A leucine on an exposed strand, its backbone free to pair with a binder and its side chain open to packing, lay at the heart of this site on the PH domain of human FYVE, RhoGEF and PH domain-containing protein 5.

Target sequence: EFLKEGTLMKVTGKNRRPRHLFLMNDVLLYTYPQKDGKYRLKNTLAVANMKVSRPVMEKVPYALKIETSESCLMLSASSCAERDEWYGCLSRALP

Starting minibinder, 90 residues: SEEEELRALRGRYFPVVFRYNGRPVPRMFPEFESDDPEVLKYQREAEELQREIEAALPSGLSSEIFRRAAEISKAYEKAVERVIRRRLSQ

All complex structures were predicted, and every effect on binding was computed from them rather than measured.

The binder's first strand paired with that leucine, L41, and with target Y39. Its second strand and third helix covered the neighbouring hydrophobic surface, including target F22 and L29.

## Round 1: F66→L

Substituting F66→L in the binder's third helix made predicted affinity much lower. The phenylalanine had rested against target M24, L29 and L41, and with leucine the binder could not be placed reliably. The flat ring may have fitted this patch better than a branched side chain.

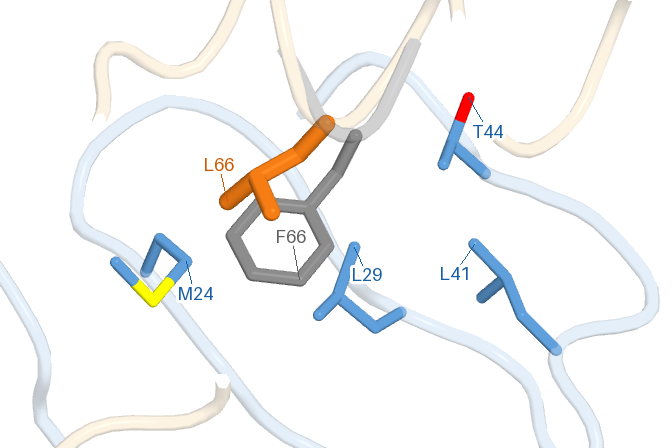
F66→L beside target M24, L29, L41 and T44, with the old side chain gray, the new one orange and target residues blue. These views use one predicted model apiece and draw its polar contacts as dashes; only those that persist from model to model count as bonds in the text.

## Round 2: F14→D/F18→W/R23→Y

Predicted affinity fell far below that of the start with F14→D/F18→W/R23→Y. Binder F14, in a loop, had lain against target R40 and K42, while strand residues F18 and R23 had no consistent partners. No convincing complex emerged, and the three effects could not be separated.

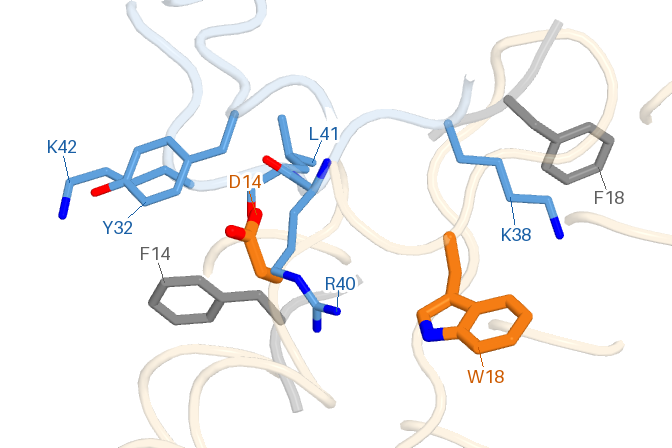
F14→D and F18→W laid onto the earlier pose, near target K38, R40, L41 and K42.

## Round 3: P15→A

P15→A, in the first strand, gave much higher predicted affinity and became the best design so far. Like proline, alanine touched target L41 and shared a backbone hydrogen bond with it. Elsewhere, binder A70 gained contact with target L41 and N43, while three contacts disappeared: binder G11 with target R40, V17's packing against target Y39, and F66 with target M24.

Proline restricts the backbone and lacks an amide hydrogen, so alanine plausibly allowed a more regular strand and let the third helix settle.

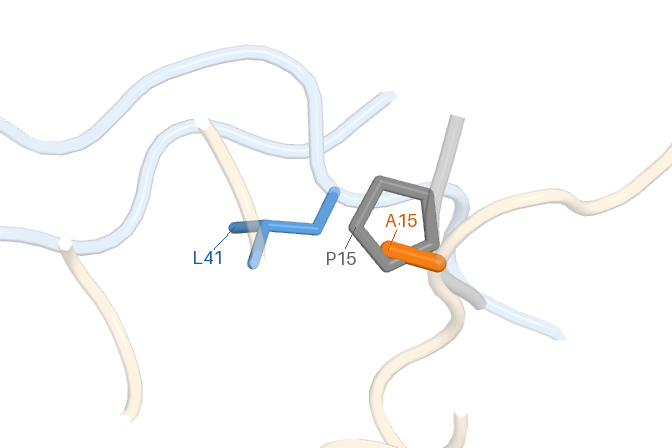
P15→A beside target L41.

## Round 4: V16→I/F29→L/S73→G

With V16→I/F29→L/S73→G, predicted affinity was higher again, and all three were carried forward. Binder position 16, in the first strand, touched target K38 before and after, whereas loop position 29 and helix position 73 had no lasting target contact. Isoleucine might have covered the lysine's hydrocarbon stem better, but no variant isolated it.

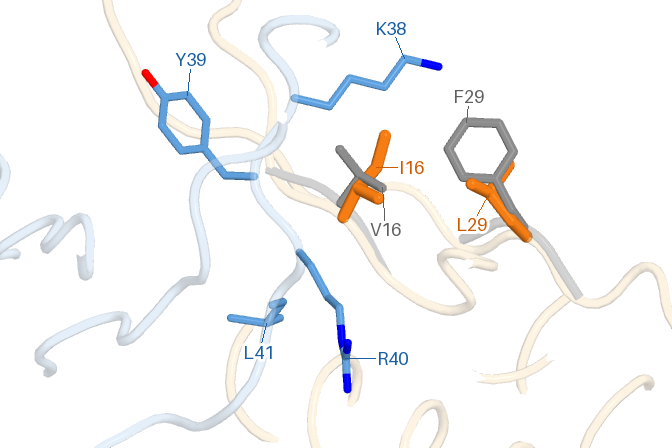
V16→I and F29→L with target K38, Y39, R40 and L41.

## Round 5: Y13→F/I16→V/A70→L

The combination Y13→F/I16→V/A70→L sharply lowered predicted affinity and left no dependable binding mode. Binder Y13 had hydrogen-bonded to target Q34 and leaned on Q34 and R40, I16 had met target K38, and A70 had sat against target L41 and N43. Losing the tyrosine hydroxyl, shortening residue 16 or crowding the helix face could each have contributed.

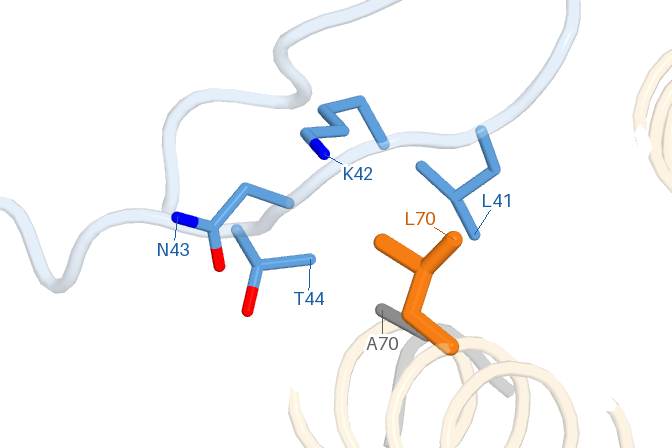
A70→L laid onto the earlier pose, beside target L41, K42, N43 and T44.

## Round 6: E77→Q

E77→Q, in the third helix, left predicted affinity much lower. The glutamate had only grazed target R40, yet without it the binder's placement became uncertain. So slight a contact hardly explained the loss, although attraction to this basic part of the target may have mattered.

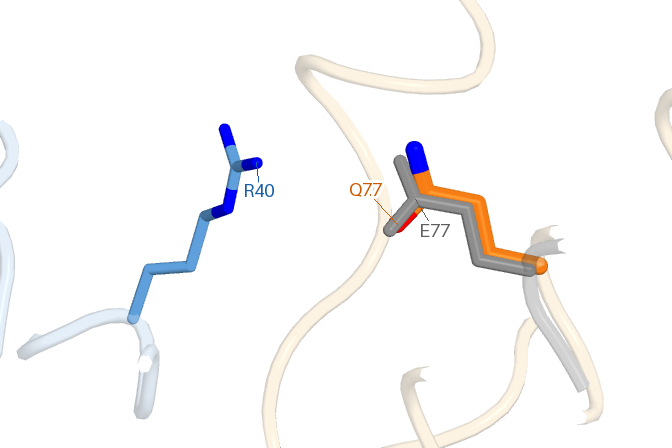
E77→Q laid onto the earlier pose, near target R40.

## Round 7: E54→D

Predicted affinity was essentially unchanged by E54→D, which was not kept. Neither acid at this second-helix position engaged the target consistently, and the charge was preserved.

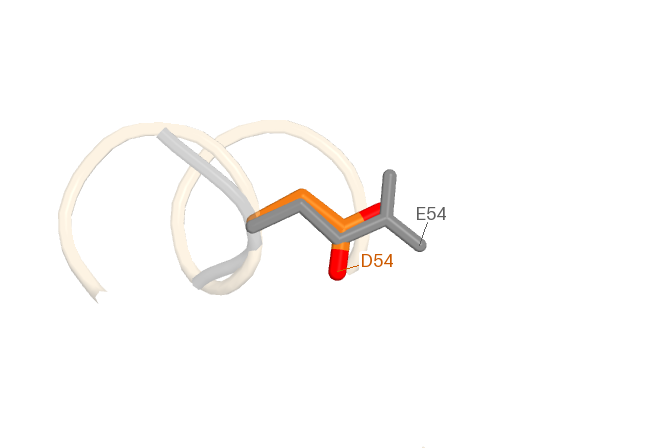
E54→D, with no target residue close enough to draw.

## Round 8: V17→Y/F66→L/R67→S

A large drop in predicted affinity followed V17→Y/F66→L/R67→S. Binder V17 had nestled against target F22 and L41 while pairing with the Y39 backbone. On the third helix, F66 had touched target L29 and R67 had brushed T44. The variant gave no reliable complex. Tyrosine may have been too bulky, but F66→L had already been damaging alone in the starting design.

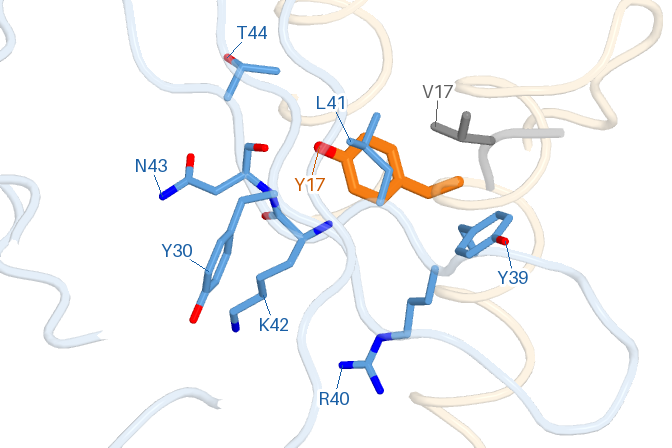
V17→Y laid onto the earlier pose, with target residues including Y39, R40 and L41.

## Round 9: Y13→V

The loop substitution Y13→V lowered predicted affinity. Tyrosine had hydrogen-bonded to target Q34 and lain against Q34 and R40, whereas valine only just reached R40. The short, nonpolar side chain probably could not span the gap.

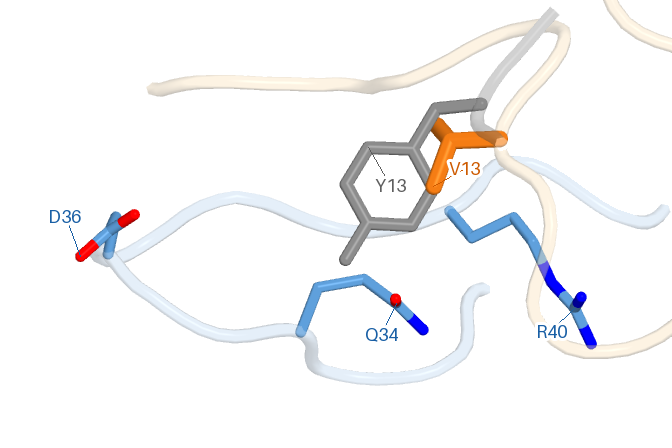
Y13→V near target Q34, D36 and R40.

## Round 10: V17→N/G22→D/A69→V

For V17→N/G22→D/A69→V, predicted affinity was far lower than for the best design so far, and no clear pose formed. Binder G22 and A69 had only skimmed target F2 and L41, respectively. Placing polar asparagine where V17 had met target F22 and L41 was a plausible cause, though strain in the loop or crowding at the helix remained possible.

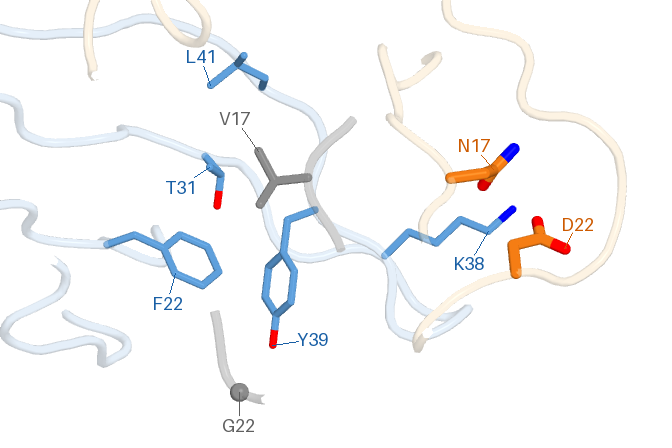
V17→N and G22→D laid onto the earlier pose, with target F22, Y39 and L41 among the residues drawn.

## Round 11: F66→T

Predicted affinity came out lower with F66→T. Threonine still touched target L29, but binder Y13 lost its hydrogen bond to target Q34, and I16 shifted from target K38 to Y39. The smaller, more polar side chain probably covered the hydrophobic patch less well. The contacts did not explain why it cost less than leucine, which had been tested alone in a different background.

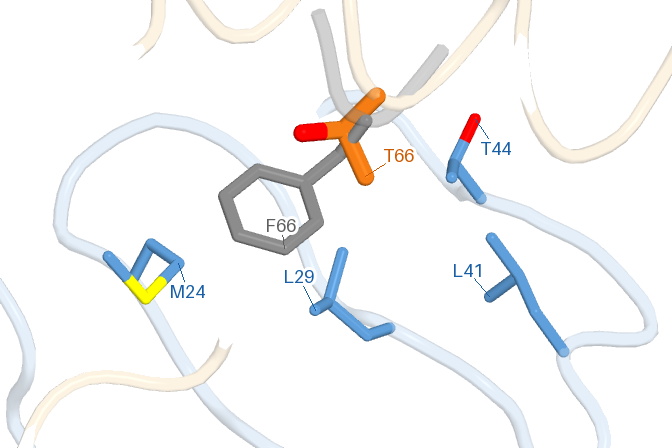
F66→T facing target M24, L29, L41 and T44.

## Round 12: F66→P

F66→P brought a much lower predicted affinity. The ring that had met target L29 was gone, and the binder found no trustworthy placement. Proline also interrupts helical hydrogen bonding, so it may have distorted the third helix.

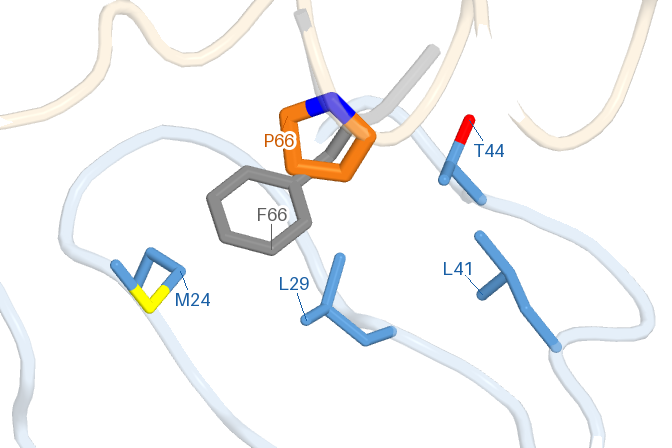
F66→P laid onto the earlier pose, facing target M24, L29, L41 and T44.

## Round 13: F14→G

F14→G raised predicted affinity, making this the best design so far. By this stage F14 had no persistent target contact, and glycine only grazed target R40. The larger changes were nearby: binder Y13 traded its Q34 contacts and R40 packing for a backbone hydrogen bond to R40, and I16 gained contact with target Y39. Binder R10 also came close to R40, a potentially repulsive pairing. Glycine's flexibility may have let the loop lead more comfortably into the paired strand.

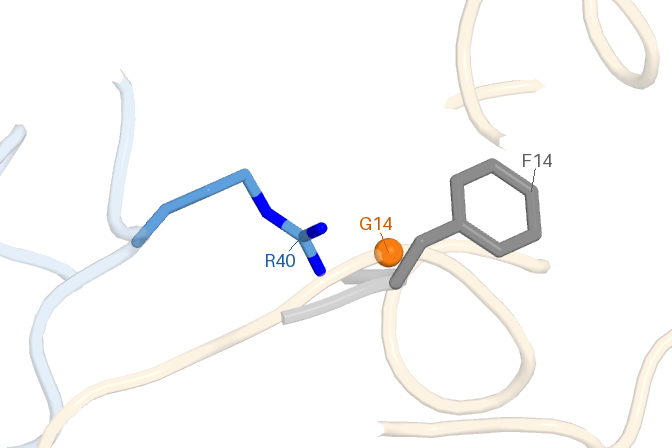
F14→G beside target R40.

## Round 14: R19→A

Trimming a first-strand side chain with R19→A made predicted affinity much lower. Arginine had formed a salt bridge with target E5 and had both hydrogen-bonded to and rested on Y39. Alanine offered neither the charge nor the reach, which probably explained the absence of a credible complex.

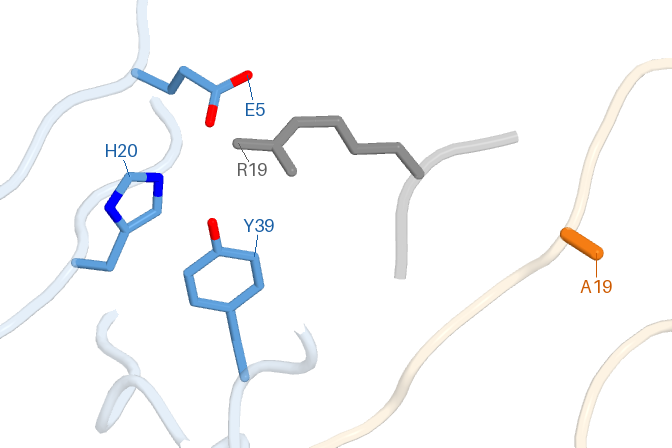
R19→A laid onto the earlier pose, near target E5, H20 and Y39.

## Round 15: S63→R

Predicted affinity dropped steeply with S63→R in the third helix. Serine had hydrogen-bonded to target D26 and sat against V27. The binder now docked differently, with arginine forming a salt bridge to target E5 and lying on Y39, previously the partners of binder R19. The long side chain may not have fitted the original site, and its new salt bridge did not compensate.

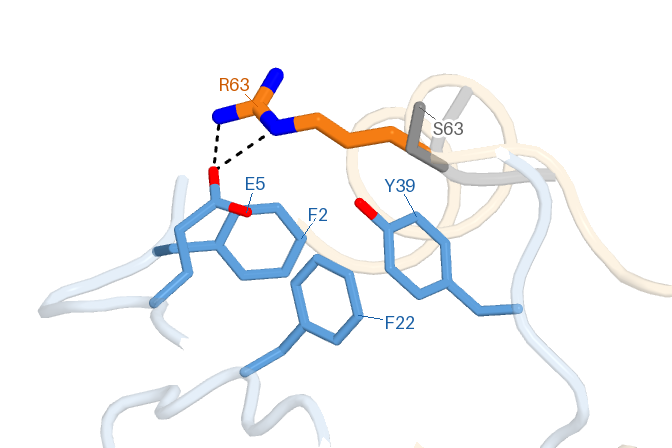
S63→R with the old binder laid onto the new pose, near target F2, E5, F22 and Y39.

## Round 16: R10→E/I16→L/V17→M

Together, R10→E/I16→L/V17→M gave far lower predicted affinity. Binder E10 kept the backbone hydrogen bond to target R40 and removed the like-charge pairing, but lost the packing there. Binder L16 held target K38 but not Y39, while M17 retained valine's contacts. Binder R19 also lost both interactions with Y39, and R27 no longer approached target K38. Disruption around Y39 may have outweighed any relief of repulsion, though no single substitution could be blamed.

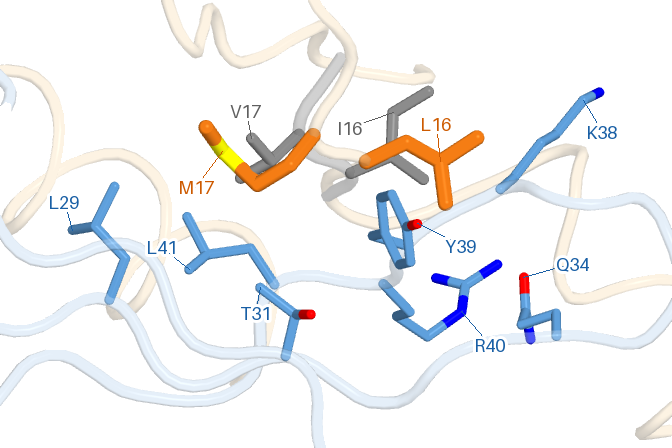
V17→M and I16→L with target residues including K38, Y39, R40 and L41.

## Round 17: A15→F

After A15→F, predicted affinity was much lower. The backbone hydrogen bond to target L41 survived, but binder R10 and Y13 both lost theirs to target R40. The ring gained no packing in return, and its bulk probably displaced the preceding loop.

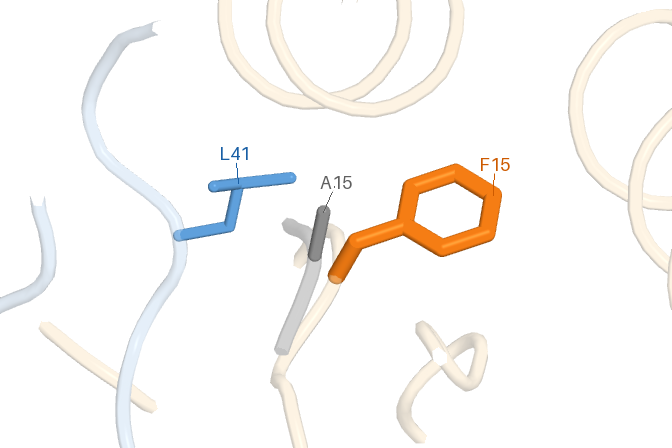
A15→F beside target L41.

## The resulting design

The best design overall came from round 13 and carried F14→G/P15→A/V16→I/F29→L/S73→G. Its predicted affinity was much higher than that of the start, and its interface was modelled with confidence.

Final sequence: SEEEELRALRGRYGAIVFRYNGRPVPRMLPEFESDDPEVLKYQREAEELQREIEAALPSGLSSEIFRRAAEIGKAYEKAVERVIRRRLSQ

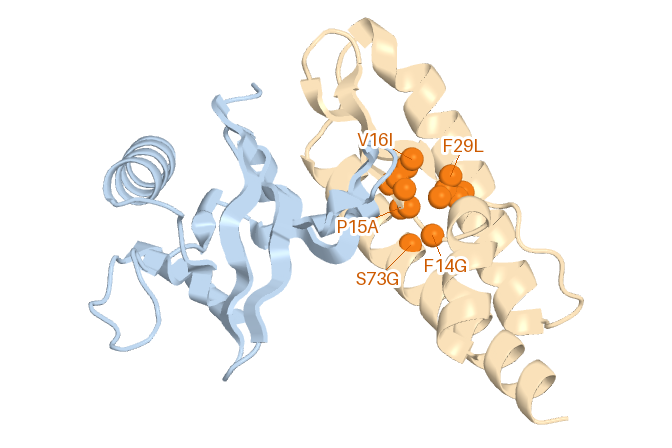
The whole final complex, with the target pale blue, the binder pale orange and side chains that differ from the start as orange spheres.

## What the predictions favored

The predictions favored a binder strand paired with the backbone of target Y39 and L41. Alanine suited binder position 15 far better than proline or phenylalanine, and R19 supplied a long, positive side chain for target E5 and Y39. Between them, I16 lay against target K38 and Y39, and V17 against F22 and L41. The case for these two β-branched residues was less direct, since they changed only in combinations. In the preceding loop, glycine was preferred to phenylalanine at 14, and tyrosine to valine at 13.

Binder P24, never varied, covered target F2, F22, M24 and L29. On the third helix, the favored pattern was a small polar residue at 63 for target D26, an aromatic ring at 66 for L29, and an acid at 77, which formed salt bridges with R40 and K42 in the final model. Alanine at 70 fitted against target L41 and N43, though it was never tested alone.

The computed results argued against proline at 15 or 66, bulk at 15 or 63, a smaller side chain at 66, and loss of charge at 19 or 77.